Scientist: The target is the PTS IIA-like nitrogen-regulatory protein PtsN, from Gammaproteobacteria: MKLSEILVAERVSSGTSVTSKKKALEELSALLAKGAEALAPGDVFNSLTGREKLGSTGLGHGVAIPHGRMAGVPSSVGAFMRLKHPVDYDAHDGNPVDLVFGLLVPQAATEAHLKHLAAIAEMFSDEEFCAKLRAAPDDRALYSLLAGYTAA

The starting minibinder is: SRREKLDKFIKELTSTKTVEESKEVLRKHLKKADPDDQFIFIILFDLYMDDKGNADEAIKEFQ

Folding the sequences together gives this model.
Amino acid sequence: MKLSEILVAERVSSGTSVTSKKKALEELSALLAKGAEALAPGDVFNSLTGREKLGSTGLGHGVAIPHGRMAGVPSSVGAFMRLKHPVDYDAHDGNPVDLVFGLLVPQAATEAHLKHLAAIAEMFSDEEFCAKLRAAPDDRALYSLLAGYTAA
Amino acid sequence: SRREKLDKFIKELTSTKTVEESKEVLRKHLKKADPDDQFIFIILFDLYMDDKGNADEAIKEFQ
């Protein structure tokens, strides 16, 4: 799976300034809402926070992968933001988060949607790649790194 | 490889017909996984269980 299938440059932000997990999810929801004409940021936020109540999506090592189901999306929609300052996220390793990849999936999740989430999680397990994401100078560089990512 | 482990887990998980079958697939893969892989398996499991409307009991066991 190539991330360019679920991500476009307009849904990538390199210097998001937020002070809390809630505000990070609000900003991410606005980015994700660009993925389909019918998406309202508030509905996206409700989906992400509804999932988050079941347990933090903080993957560890400064990374979170908030996700949720949305009616009205025909296929998976991704968004990425690098936070200017790491925020407390209740991640399983206790570290604050500065890399956030959001994923919306259609209401009826299939094997393909699980594979999207798994691929994103695997990519962020690559510490050298995460270092490149943290060092990228702007939105364009971040998008190019994400869109061009290949495992190995 | 990690990708091969994740693909195998997803295929086994999506082939199950009951919540108990899904939990058993998760238990099997958690036994072989390091902590970071365990977290990934759990978030995939949670997404799958939420779709089936059985998330409450399944999530409590592994969260």

Where do they meet?

Colleague: All structures and binding changes here are computational predictions, not measurements. Binder helix 1 lies along the target's helical stretch from E111 to S125. Helix 3 covers the target's hydrophobic L114, L117 and A118, reaches its loops around L59, H92 and A109, and pairs with its R51 and R69. Helix 4 touches target L54.

Scientist: What does D51->M do, in binder helix 3?

Colleague: The predicted effect is positive, and this becomes the current lead. Aspartate sits against target A108 and A109, whereas methionine reaches A109, T110 and L114. A flexible, uncharged chain probably suits this largely nonpolar patch better. Binder T14 also gains a hydrogen bond to target E111.

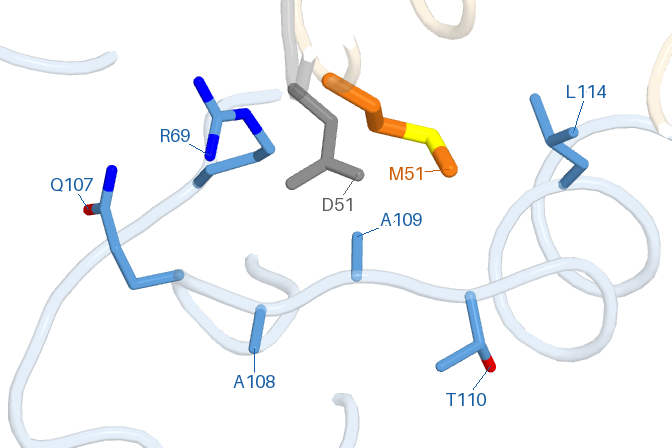
Binder D51->M near target A109, T110 and L114, with the old side chain gray, the new one orange and target residues blue. Only one of the repeated predictions is pictured each time, with dashes for its possible hydrogen bonds; a bond that most other predictions lack is treated as absent in the text.

Scientist: And its neighbor, D50->Y?

Colleague: That variant is expected to be a weaker binder, so D50 stays. Aspartate makes a salt bridge and a backbone hydrogen bond with target R69. Tyrosine instead rests against target R51, L54, G68 and R69, and that packing apparently fails to repay the lost polar interactions.

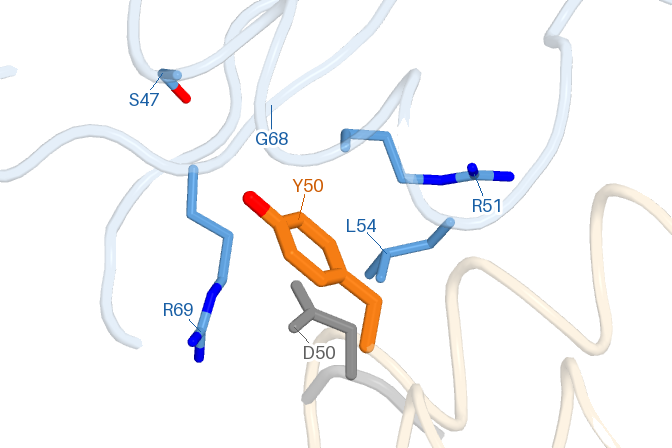
Binder D50->Y beside target R51, L54, G68 and R69.

Scientist: How about F39->E + D50->E, both in helix 3?

Colleague: The pair is inferior by the score and is dropped. Binder E39 keeps target H92 but loses the ring's contacts with G58 and L59. Binder E50 retains the backbone hydrogen bond to target R69 but, despite its unchanged charge, loses the salt bridge. This round alone cannot divide the blame.

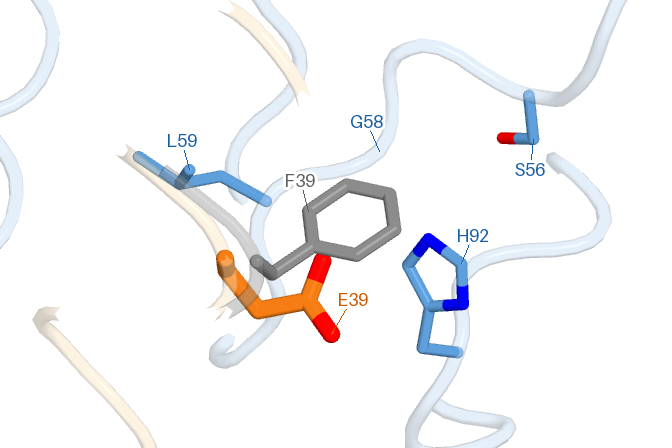
Binder F39->E with target G58, L59 and H92.

Scientist: What happens with L44->F + M51->H, on the same helix?

Colleague: It is far less likely to bind, by the model, and neither mutation is kept. In the current lead, L44 lies against target L114, L117 and A118, and M51 also meets L114. The variant cannot be placed reliably, so its contacts are unknown. Crowding by phenylalanine or a poor fit for polar histidine are only guesses.

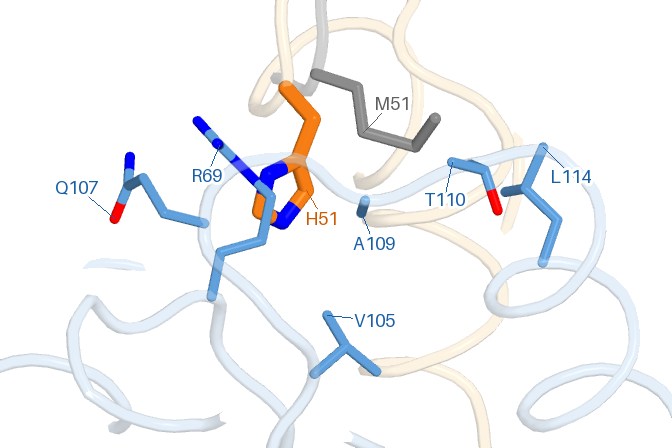
Binder M51->H, laid onto the earlier design's pose, near target A109, T110 and L114.

Scientist: And L44->M alone?

Colleague: This is predicted to be damaging, so leucine remains. Methionine holds on to target A118 but lets go of L114 and L117. Both side chains are hydrophobic, which suggests that leucine's branched shape matters on this surface.

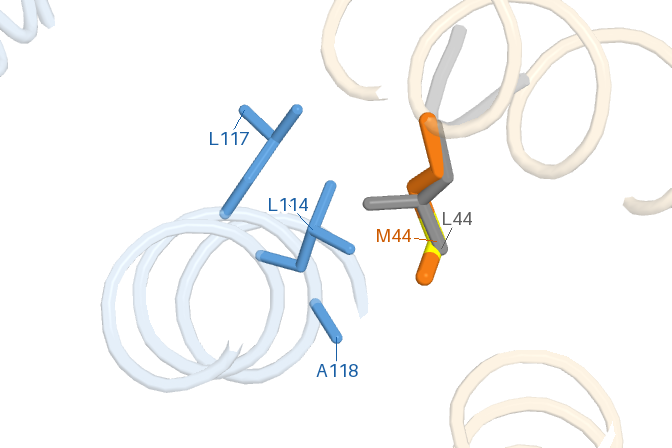
Binder L44->M facing target L114, L117 and A118.

Scientist: What does F39->E do by itself?

Colleague: It is predicted to be tolerated, with about the same result as the current lead, which stands. Glutamate again gives up target G58 and L59 while keeping H92, so the ring seems dispensable. That points to D50->E, alone or in combination, as the trouble in the earlier pair.

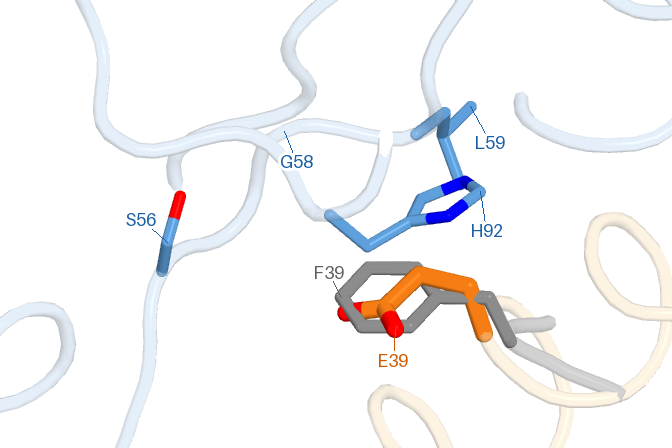
Binder F39->E alongside target S56, G58, L59 and H92.

Scientist: How does M51->D + I59->K fare?

Colleague: The predicted effect is negative, and both are set aside. Binder D51 only grazes target R69, Q107 and A109, losing methionine's packing. In helix 4, K59 stays against target L54 and adds a hydrogen bond to its backbone. The first round makes aspartate the likely culprit, though lysine's own effect is not isolated.

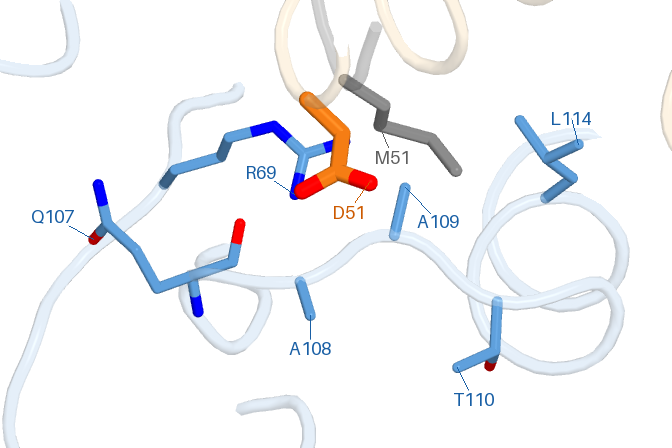
Binder M51->D near target R69, Q107, A109 and L114.

Scientist: What about R2->Y + L47->Y, in helices 1 and 3?

Colleague: The variant is about level by the score, so the current lead holds. Binder position 2 extends from target E122 to A121 and S125. Y47 keeps leucine's target partners R69, L114 and L117 and adds H67, V105 and H113. However, binder L44 loses target A118, and binder M51 loses L114. The bigger rings may gain contact at their neighbors' expense.

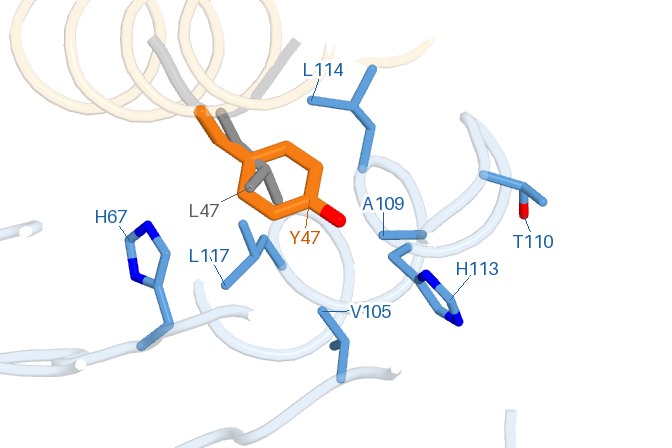
Binder L47->Y among target H67, V105, H113, L114 and L117.

Scientist: And L47->S + D50->G?

Colleague: The predicted effect is roughly neutral, and neither is carried forward. Serine trades leucine's packing for hydrogen bonds to target R51 and H67. Glycine loses the links to target R69 and merely brushes L54. The new hydrogen bonds may compensate, and in this setting the binder's D50 salt bridge appears replaceable.

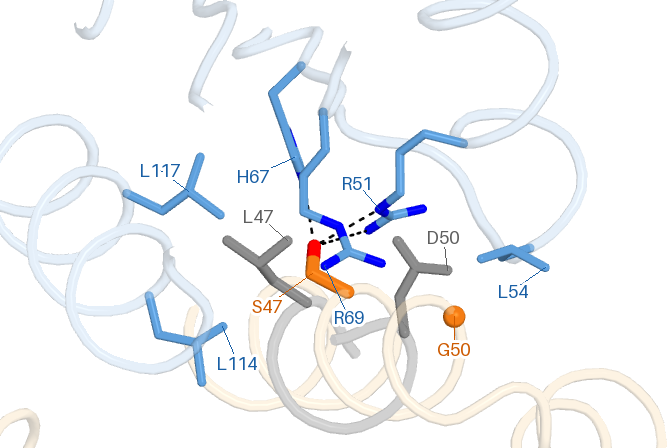
Binder L47->S + D50->G with target R51, L54, H67 and R69.

Scientist: What comes of I43->D, in the middle of helix 3?

Colleague: It is about as likely to bind, by the model, and I43 stays. Isoleucine touches target I65 and L117, while aspartate lies against H67 and forms a salt bridge with target R51. With both nonpolar and charged partners in reach, this looks like an even trade.

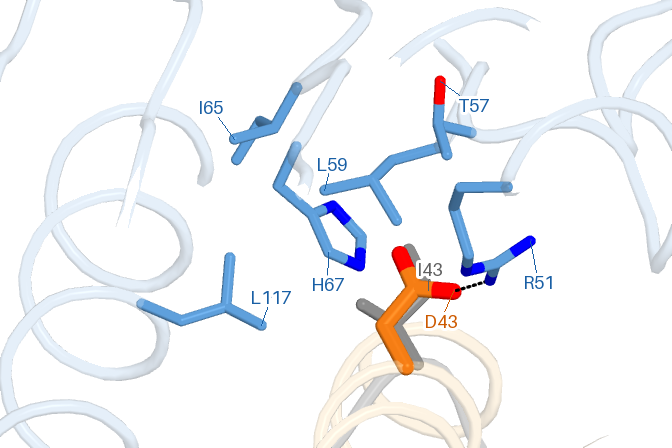
Binder I43->D amid target R51, I65, H67 and L117.

Scientist: How about F39->W + D50->G?

Colleague: This is expected to be a much weaker binder and is discarded. Tryptophan keeps target L59 but shifts from G58 and H92 to A121. Glycine has no lasting contact, and binder T14 loses its hydrogen bond to target E111. Losing the links to target R69 may cost more without binder S47, or the bulky indole may fit poorly; the two cannot be separated.

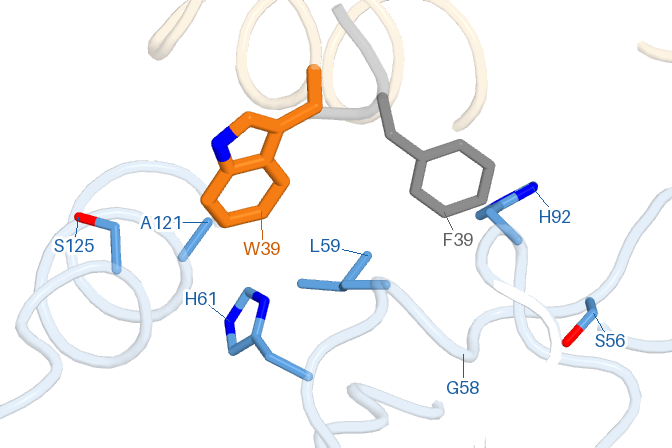
Binder F39->W near target G58, L59, H92 and A121.

Scientist: What does R3->E + D36->A do?

Colleague: The pair is predicted to be tolerated, without displacing the current lead. In helix 1, E3 loses arginine's salt bridge to target E122 but keeps the backbone hydrogen bond. In helix 3, D36 only skims target H61, and alanine has no stable partner. Neither original side chain seems to contribute much.

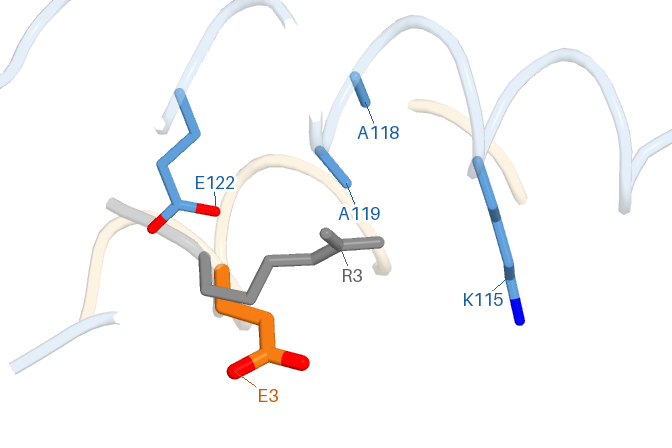
Binder R3->E beside target K115, A118 and E122.

Scientist: And R3->K + I40->V?

Colleague: Predicted binding is essentially unchanged, so neither is adopted. Lysine scarcely reaches target E122, again suggesting that this salt bridge matters little. In helix 3, the smaller valine still meets target A121, as isoleucine does.

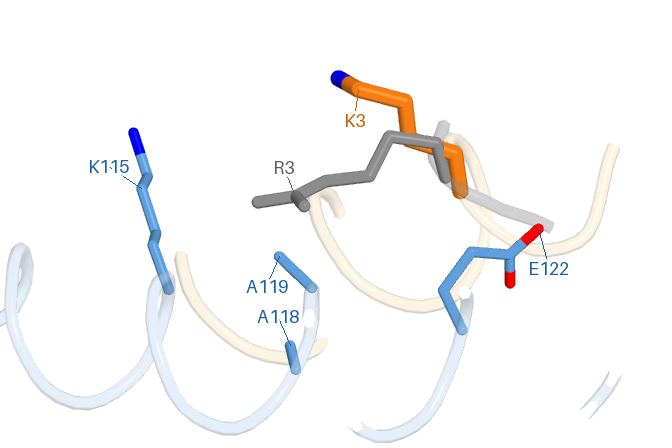
Binder R3->K with target A118, A119 and E122.

Scientist: What happens with M51->T + I59->F?

Colleague: By the score it is comparable, and the current lead stays. Threonine contacts target R69 and A109, giving up T110 and L114. Phenylalanine keeps target L54 and adds target R51. A gain at one position might offset a loss at the other, or uncharged threonine may simply be adequate.

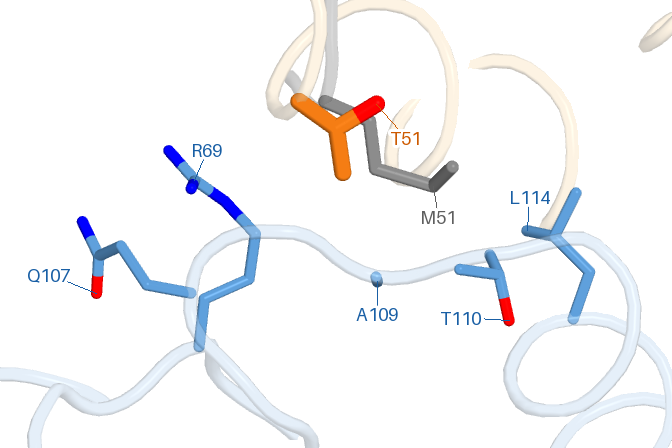
Binder M51->T near target R69, A109, T110 and L114.

Scientist: How does F39->R + I43->M fare?

Colleague: It is expected to be a stronger binder, and both mutations join the current lead. Arginine keeps target L59 and H92 but loses G58. Methionine keeps target L117 and exchanges I65 for T57 and H67. Long, flexible chains may follow this mixed surface better, though neither mutation can take the credit alone.

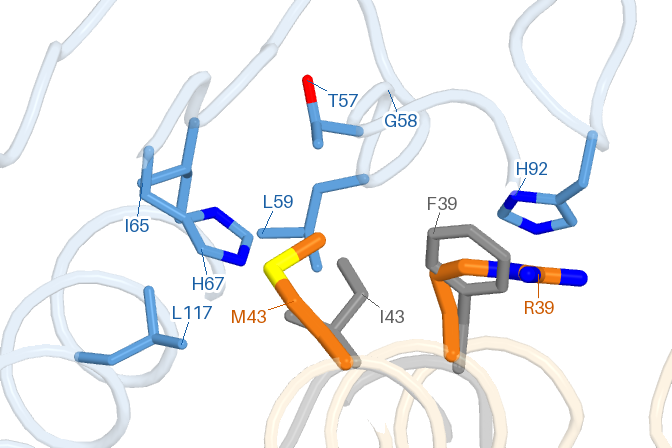
Binder F39->R + I43->M with target T57, L59, H67, H92 and L117.

Scientist: What about D36->I + D46->T, also in helix 3?

Colleague: Together they are predicted to be advantageous, and both are carried forward. Isoleucine replaces a hydrogen bond to target H61 with packing against L59 and H61. Threonine replaces a salt bridge to target R51 with packing against that arginine and L54. Covering the target's leucines, with less charge to pull out of water, plausibly helps, but the individual shares are unknown.

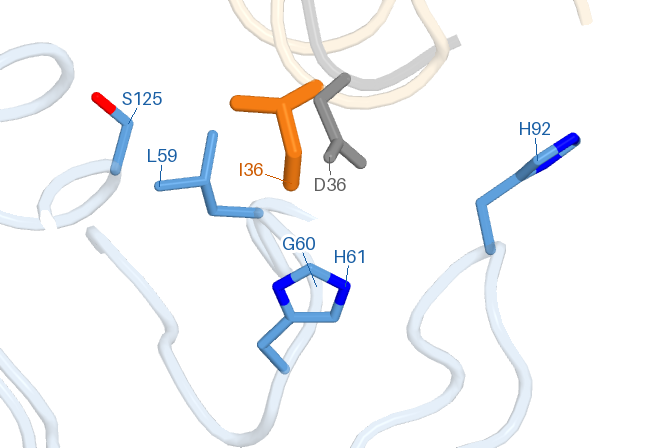
Binder D36->I beside target L59, G60 and H61.

Scientist: And R2->K, in helix 1?

Colleague: The predicted effect is neutral, so R2 stays. Lysine preserves the contact with target E122 and the hydrogen bond to S125, losing only the packing against that serine. Either long, basic side chain appears to serve.

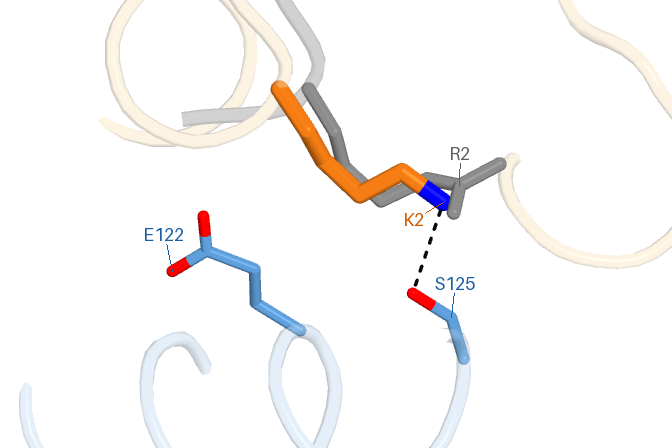
Binder R2->K with target E122 and S125.

Scientist: Which design ranks highest overall?

Colleague: The one with D36->I + F39->R + I43->M + D46->T + D51->M, which is far superior to the start by the score and has a confidently predicted interface.

Its sequence is: SRREKLDKFIKELTSTKTVEESKEVLRKHLKKADPIDQRIFIMLFTLYMDMKGNADEAIKEFQ

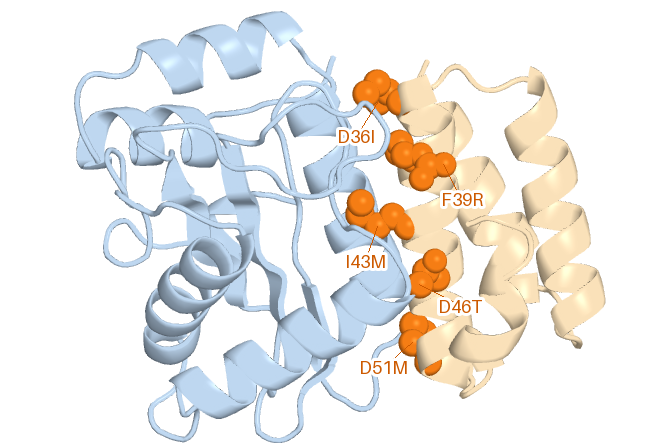
The final complex, with the target pale blue, the binder pale orange and side chains that differ from the start as orange spheres.

Scientist: So what does this target want from a binder?

Colleague: The predictions favor a hydrophobic face on helix 3, with binder L44, L47 and M51 gathered around target L114. Leucine outranks methionine at 44, and methionine outranks aspartate at 51. Binder L6, I10 and Y48 cover the same target helix, though their importance is untested.

Around that core, they favor binder R39 with M43, long chains reaching target L59, H92 and H67, and I36 with T46, branched, uncharged residues covering target L59 and L54. Each is supported as a pair. Aspartate is the best-supported choice at binder 50, opposite target R69, although glycine passes alongside S47. Binder positions 2, 3, 43 and 47 accept quite different chemistry in the combinations tried.

The predictions argue against tyrosine, and probably glutamate, at binder 50, against aspartate at 51, and most strongly against L44->F + M51->H and F39->W + D50->G. They favor side chains that fit alongside their neighbors, since extra bulk or another salt bridge does not reliably improve modelled binding.